# Fitting a minibinder to ribosomal protein L22e

How does a rigid helix grip a surface made largely of loops? The site in question, on ribosomal protein L22e from Opisthokonta, mixes oily side chains with charged groups and polar backbone. A binder has to cover the oily parts without stranding the polar ones, which lose contact with water as the proteins meet.

The target sequence: MEKTEENLRTYTVNFASQVKDGLITPEDVISYLQSKMKVKNCLKIAAREISFKDNASAIDIVSKEGNIKKRNMKLYLKRYLRTKSLSNFIKVSGDNKDGFSFVYINAVDDAEE

The starting design, a 91-residue helical minibinder: SEEEEEEEEERERRRLLRRLLKMMLKRLRRRRIRLSQLIRHLMIIRRMAPRDIRRYLRRAIRLARRARRRGSEEDEEEVMELMEEIIELLQ

Backbone model:
Amino acid sequence: MEKTEENLRTYTVNFASQVKDGLITPEDVISYLQSKMKVKNCLKIAAREISFKDNASAIDIVSKEGNIKKRNMKLYLKRYLRTKSLSNFIKVSGDNKDGFSFVYINAVDDAEE
Amino acid sequence: SEEEEEEEEERERRRLLRRLLKMMLKRLRRRRIRLSQLIRHLMIIRRMAPRDIRRYLRRAIRLARRARRRGSEEDEEEVMELMEEIIELLQ
């Protein structure tokens, strides 16, 4: 059975503000994720089963359902920010679906929004 | 060489700090960052900064603390001006 399972999952990561500020590019995020992400304990499988779409101020990450848990996706994104020395200024915010956003850390922004 | 690598690393760090300060300044001018968060960010940036920049950042932090304590728009404007000066020094 070589056909892809019909259950694909797409995570969206929005970082429009950081692109505008020159702190993040979609190319850099995709490159990091391509080199670091695992699927079922194997980088070789992850590289083959994950696709990325550059949407200029955001990216889409497409994989088979179950290959990447949302919690693990968030950890990869947090690690990216730490590697770029941005983790003290930018946090990863998840929604109740499959969306993530990079958000500037502000004690008030989270309460006001 | 080691010297070239160290110089490039320092240049990259200066670019990062400059971009972070520009982002923070923009948010401060638009009143989209509280002074307490600005102070926290400035303290983090100070730890990453070259020694000659650190004293300007210390002064900016002191001004921001005073602005927060007094509710002073004049002190906030002084913080903005000092941040602009630091951004130029980091070029």

The structures here are computer models, so every effect on binding is predicted rather than measured.

At the start, the binder's first helix lays Arg19 against target Gly22, Leu20 against Leu23 and Phe89, Met23 against Asp21 and Tyr104, and Arg27 against Tyr104, while Lys26 pairs with Asp21. On its second helix, Gln37 meets target Asn106, and His41, Ile44 and Ile45 gather around Phe89.

All mutations are in the binder. Each mutant is compared with the parent sequence, meaning the best design up to that point.

## L16Y+L20V+R34E

Does L16Y+L20V+R34E make this a weaker binder?

Result: Yes, it is predicted to be much weaker. In the parent, Leu16 grazes target Leu23 and Lys84 through Leu86, Leu20 rests on Leu23 and Phe89, and Arg34 has no steady partner. The mutant finds no reliable binding pose. Added bulk, shorter reach and reversed charge arrive together, so none can be singled out.

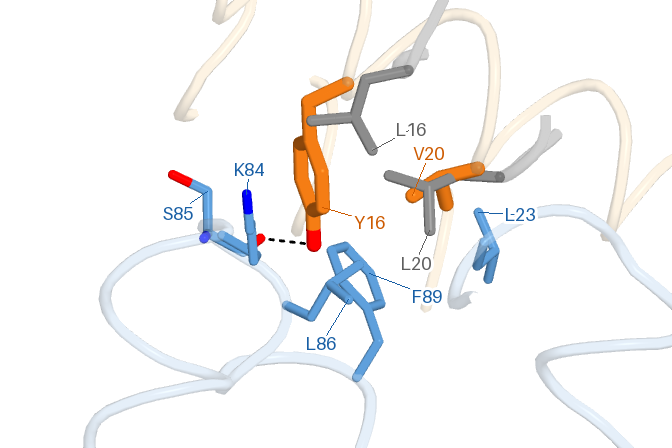
L16Y and L20V near target Leu23, Lys84, Ser85, Leu86 and Phe89, with old side chains gray, new ones orange and target residues blue. These views use one predicted model apiece and draw its polar contacts as dashes; only those that persist from model to model count as bonds in the text.

## R19L+R34S

What is the verdict on R19L+R34S: tighter, looser or the same?

Result: Looser, by prediction. Arg19 donates a hydrogen bond to the backbone of target Gly22, which a leucine side chain cannot do, and serine removes a positive charge from the binder's loop. The modelled placement becomes uncertain, and either mutation could be responsible.

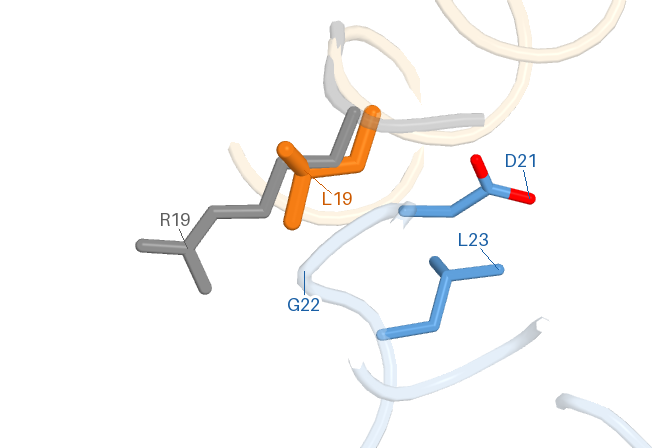
R19L beside target Asp21, Gly22 and Leu23.

## R34D

If R34D were the only difference from the parent sequence, would binding remain the same?

Result: No, it is expected to fall sharply. Arg34 has no stable target contact to lose, yet the mutant cannot be placed with confidence. The target's nearby tail is rich in aspartate and glutamate, so a negative charge here may be repelled. That would also fit the earlier mutant containing R34E.

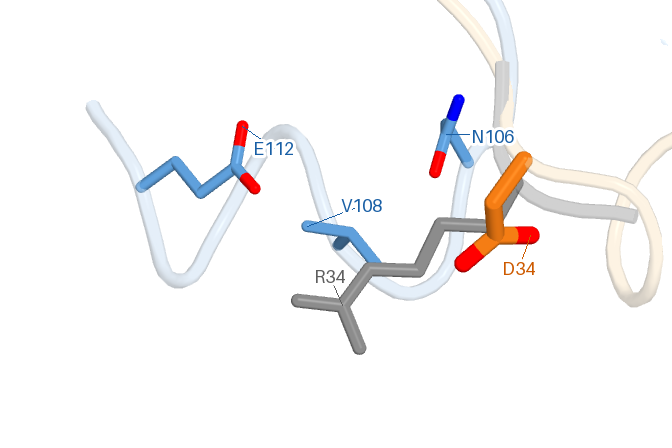
R34D overlaid on the parent's pose, near target Asn106, Val108 and Glu112.

## L20A+I44V

Suppose someone swaps in L20A+I44V. Is that an upgrade for binding?

Result: No, a large predicted downgrade. Leu20 bridges target Leu23 and Phe89, while Ile44 leans on Asn88 and Phe89. Both side chains shrink, and no convincing complex emerges. Lost cover over Phe89 is a plausible cause, though the two mutations need not contribute equally.

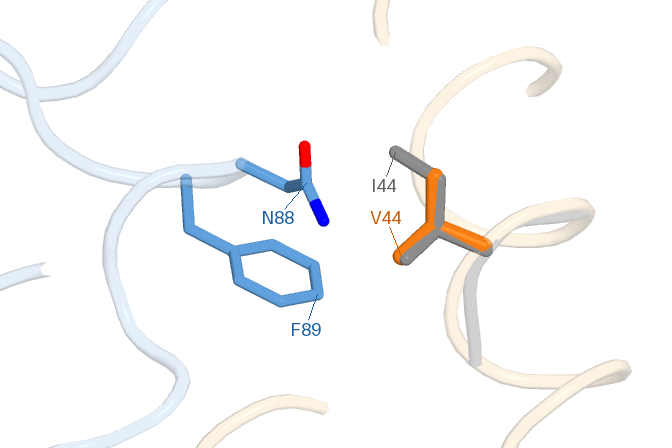
I44V overlaid on the parent's pose, beside target Asn88 and Phe89.

## R27N+R32K

Does R27N+R32K weaken the binder's hold?

Result: Yes, the computed hold is weaker. Arg27 lies against target Tyr104, and Arg32 brushes Asn106 and Asp109. The mutant's pose is unresolved. Lysine keeps the charge at 32, whereas asparagine gives up both charge and length at 27, making the latter a likelier but unproven cause.

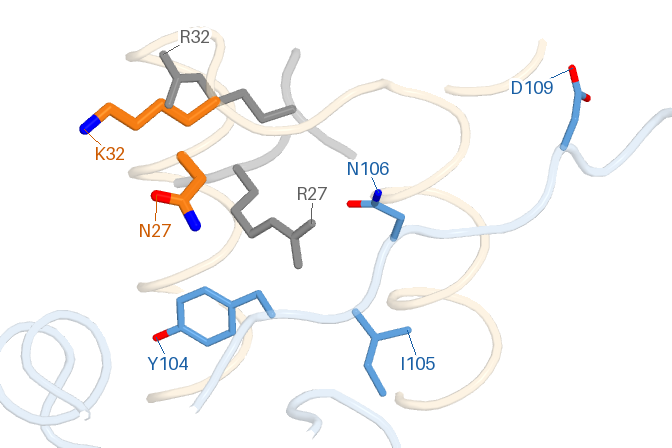
R27N and R32K near target Tyr104, Ile105, Asn106 and Asp109.

## L20R

Tighter, looser or the same with L20R?

Result: Far looser, the prediction says. Leu20 sits against two hydrophobic target residues, Leu23 and Phe89, and with arginine there is no dependable pose. This single mutation shows that position 20 is sensitive, probably because a long, charged side chain is costly to bury in an oily patch.

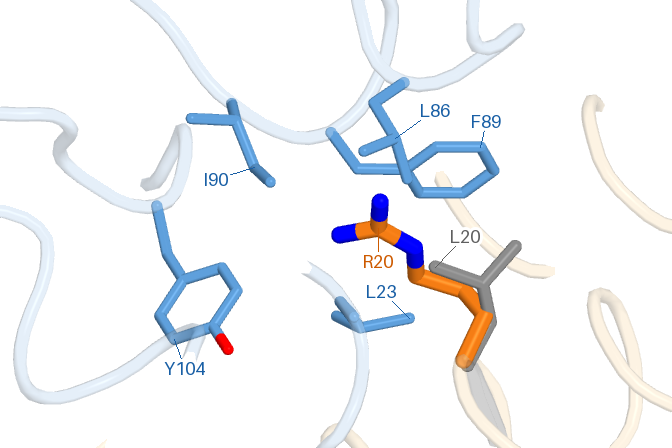
L20R overlaid on the parent's pose, among target Leu23, Leu86, Phe89, Ile90 and Tyr104.

## I44D

With I44D as the only change, would binding stay the same?

Result: No, it is predicted to increase. Asp44 touches target Asn88 and Phe89 just as isoleucine does, and binder Met48 now reaches Phe89 too. No new salt bridge appears, so the benefit may come from a smaller side chain letting the helix settle against the ring. I44D joins the parent sequence.

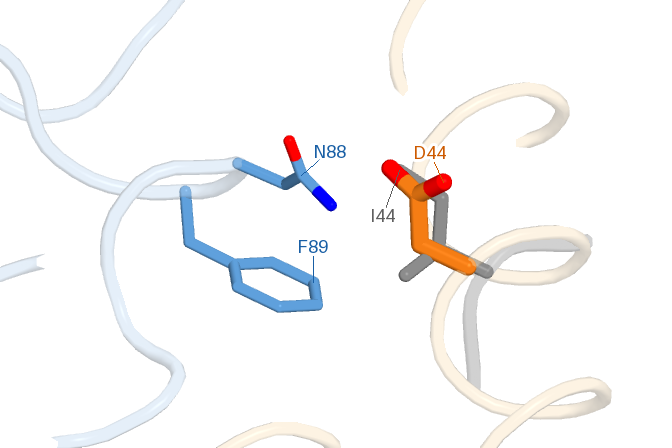
I44D beside target Asn88 and Phe89.

## L20M+R27Q+R40A

Would swapping in L20M+R27Q+R40A be an upgrade?

Result: No, it is a steep downgrade in modelled binding. In this parent, Leu20 still spans target Leu23 and Phe89, Arg27 hydrogen-bonds to Asn106, and Arg40 has no regular partner. The mutant lacks a credible pose. Methionine keeps the oily character but changes the shape, and two positive charges vanish with it, so the cause stays open.

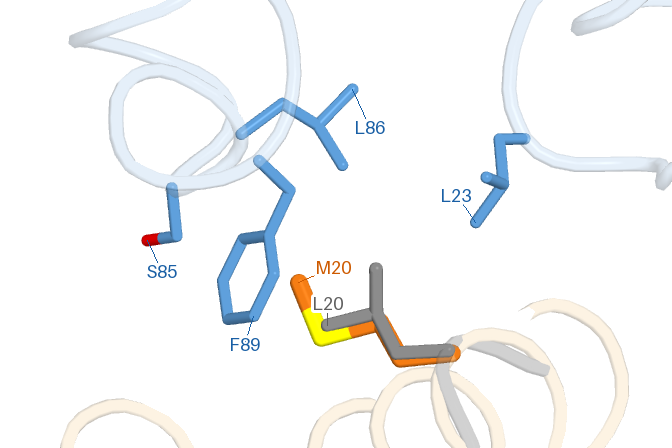
L20M overlaid on the parent's pose, near target Leu23, Ser85, Leu86 and Phe89.

## L57F

Is the binder weaker with L57F?

Result: Yes, weaker in the prediction. Position 57 lies on the third helix, where neither leucine nor phenylalanine keeps contact with the target. The contacts do not explain the loss, though a larger ring might disturb the binder's own packing.

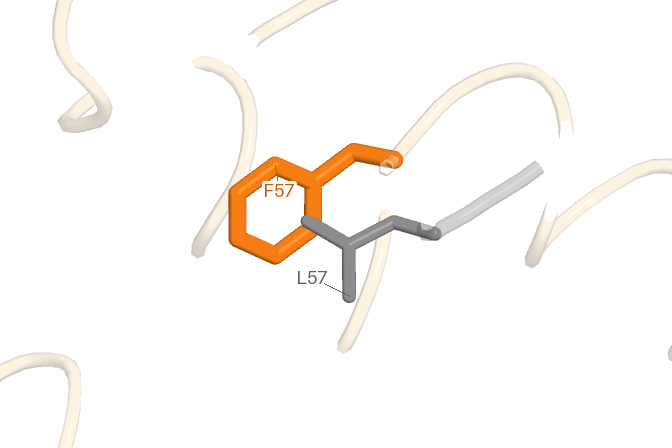
L57F, with no target residue close enough to be drawn.

## Q37T

Does Q37T give tighter, looser or the same binding?

Result: Tighter, as modelled. In this parent, Gln37 spreads over target Ile105, Asn106 and Ala107 and hydrogen-bonds to the Ala107 backbone. Thr37 instead concentrates on Asn106, both packing against it and hydrogen-bonding to it. A short side chain has less freedom to lose on binding, which may outweigh its smaller footprint. Q37T is carried forward.

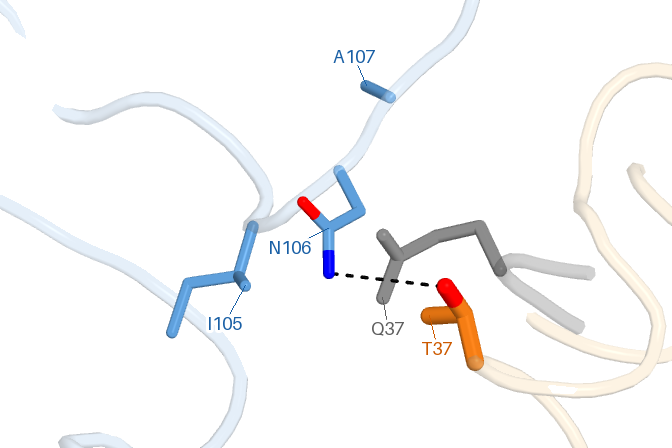
Q37T beside target Ile105, Asn106 and Ala107.

## M23F

If M23F alone set a mutant apart from its parent, would binding be unchanged?

Result: No, a large decrease is predicted. Binder Met23 fits against target Asp21 and Tyr104, and with phenylalanine the complex is no longer well defined. Both side chains are hydrophobic, so shape is the likely issue: methionine can bend into a space that a rigid ring cannot.

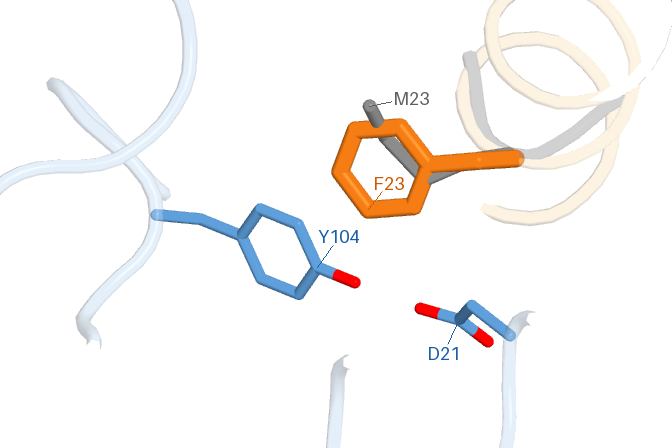
M23F beside target Asp21 and Tyr104.

## H41F

Suppose H41F goes in. Does binding get an upgrade?

Result: No, a major downgrade is expected. His41 packs against target Phe89, but the phenylalanine mutant yields no trustworthy arrangement. Keeping an aromatic ring is apparently not enough. Histidine is smaller and can form hydrogen bonds, and either property may matter beside this target loop.

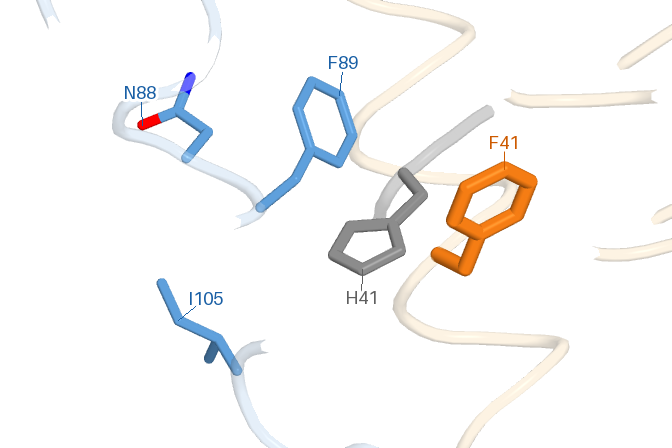
H41F near target Asn88, Phe89 and Ile105.

## R19L+D44A

Does R19L+D44A make for a weaker binder?

Result: No, a stronger one by prediction. Leu19 trades arginine's hydrogen bond to target Gly22 for a hydrophobic contact with Leu23. Ala44 keeps the contacts with Asn88 and Phe89 while removing a charge beside the ring. Either could help, and both enter the parent sequence. In hindsight, R34S looks the likelier problem in R19L+R34S, although that mutant has a different parent.

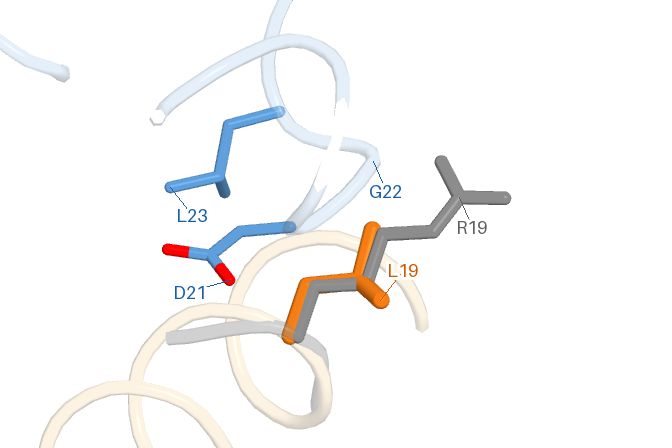
R19L beside target Asp21, Gly22 and Leu23.

## R32Q+I33L+R68K

What is the call on R32Q+I33L+R68K: tighter, looser or the same?

Result: Predicted binding is tighter. Arg32 in this parent forms a salt bridge with target Asp110. Gln32 instead rests on Val108, and the two residues hydrogen-bond backbone to backbone. Leu33 lightly touches Ile105 and Asn106 where isoleucine has no lasting contact, and position 68 remains out of contact. A better-seated binder loop is a reasonable explanation, but no mutation is tested alone. All three are kept.

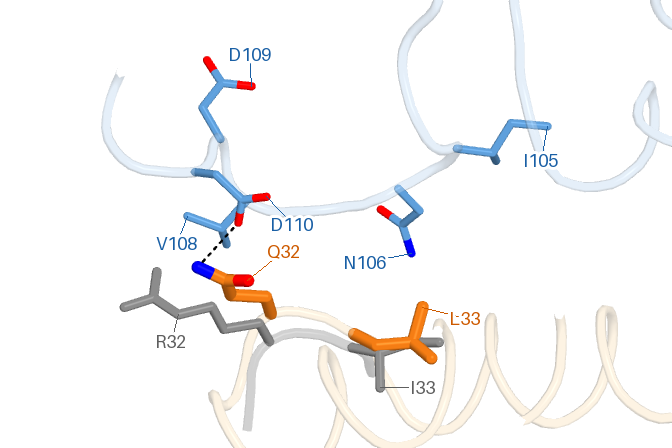
R32Q and I33L near target Ile105, Asn106, Val108, Asp109 and Asp110.

## L20V+R30Q+R34Q

If L20V+R30Q+R34Q were the only difference, would binding remain the same?

Result: No, the models have it decreasing. Val20 still meets target Phe89 but loses leucine's contact with Leu23. Position 30 has no steady contact either way, and Gln34 skims Ala107 and Asp110 as well as the Asn106 that arginine grazes. Shorter reach at 20 may be the cost, as may less positive charge near the target's acidic tail.

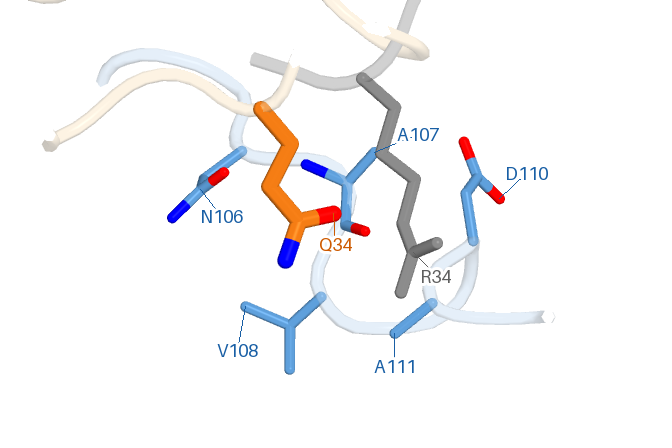
R34Q near target Asn106, Ala107, Val108, Asp110 and Ala111.

## R13M+E84R

Would R13M+E84R count as an upgrade?

Result: No, predicted binding is more of a wash. Neither position, on the first and fourth helices, holds a contact with the target before or after. Binder Thr37 loses its packing against target Asn106, with little apparent consequence. The parent sequence stays as it is.

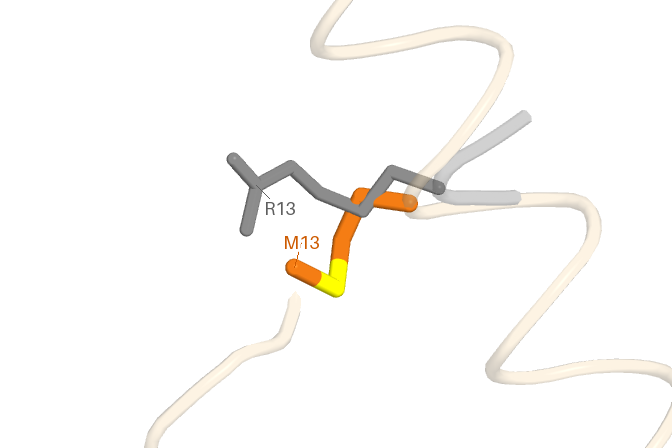
R13M, with no target residue near enough to be drawn.

## L19Y+K26R+A44G

Does L19Y+K26R+A44G leave the binder weaker?

Result: Yes, far weaker in the calculation. The parent has Leu19 on target Leu23, Lys26 in a salt bridge with Asp21, and Ala44 against Asn88 and Phe89. The mutant settles on no clear pose. Tyrosine adds bulk, arginine reshapes the charged tip, and glycine removes a methyl group and tends to destabilize helices. Any of these could contribute.

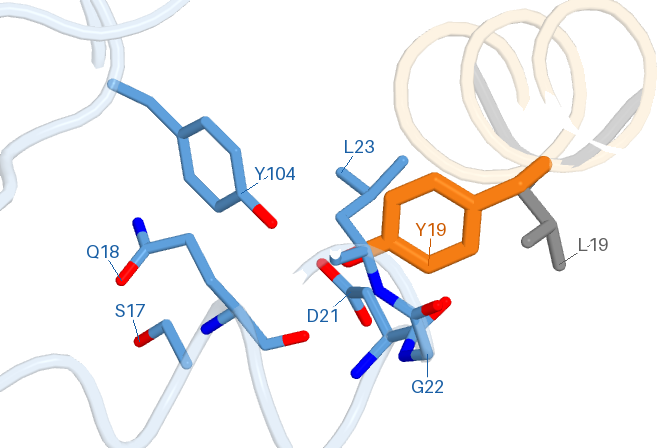
L19Y overlaid on the parent's pose, near target Ser17, Gln18, Asp21, Gly22, Leu23 and Tyr104.

## I45K

And the verdict on I45K: tighter, looser or the same?

Result: Much looser, according to the prediction. Ile45 is part of the hydrophobic cover over target Phe89, and with lysine the binding geometry becomes uncertain. As with L20R, a long, positively charged side chain seems a poor replacement for a branched, oily one against this ring.

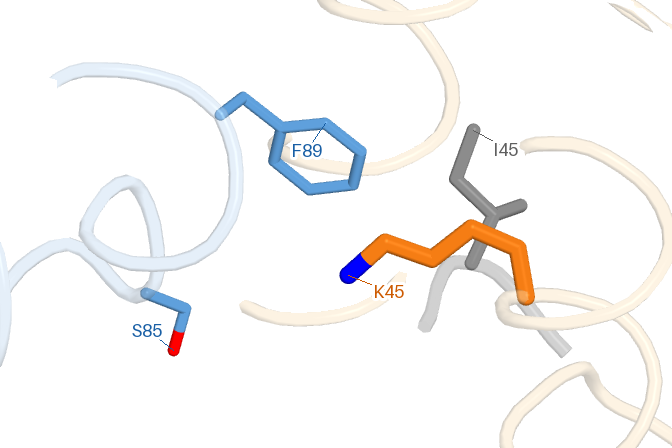
I45K beside target Ser85 and Phe89.

## What this target wants from a binder

The best design overall is the one reached with R32Q+I33L+R68K, and it differs from the start by R19L+R32Q+I33L+Q37T+I44A+R68K. Its modelled interface is confident and its predicted binding is far better than the starting design's.

The final sequence: SEEEEEEEEERERRRLLRLLLKMMLKRLRRRQLRLSTLIRHLMAIRRMAPRDIRRYLRRAIRLARRAKRRGSEEDEEEVMELMEEIIELLQ

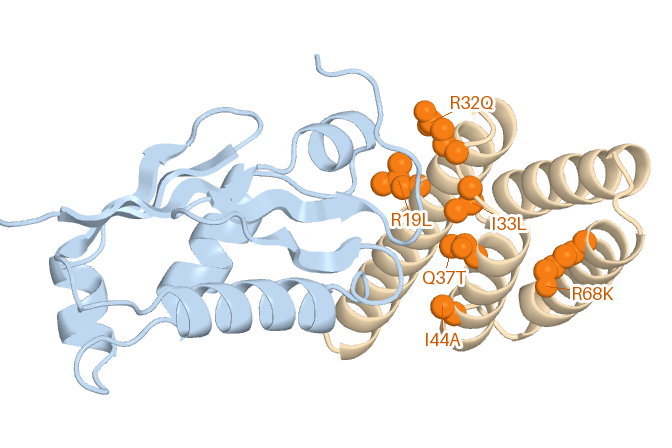
The whole final complex, with the target pale blue, the binder pale orange and side chains that differ from the start as orange spheres.

The predictions favor a close-fitting cradle for target Phe89, built from binder Leu20, His41, Ala44, Ile45 and Met48. Positions 20 and 45 prefer branched hydrophobic side chains, and every mutant that replaces Leu20 fares worse. Position 41 favors histidine, which in the final model also hydrogen-bonds to the backbone of target Asn88. Position 44 does well with aspartate or alanine, which suggests that it needs little bulk, though the mutant containing glycine does badly.

Along the first helix, the favored design covers target Leu23 with Leu19 and Leu20, fits flexible Met23 against Asp21 and Tyr104, pairs Lys26 with Asp21, and lays Arg27 on Tyr104. Toward the target's tail, it uses short, polar Thr37 to bond with Asn106, and the backbone of Gln32 to bond with Val108.

The predictions argue against long, positively charged side chains at 20 and 45, and against phenylalanine at 23, 41 or the more distant 57. They also favor keeping Arg34, and especially avoiding an acid there, even though that residue hardly touches the target.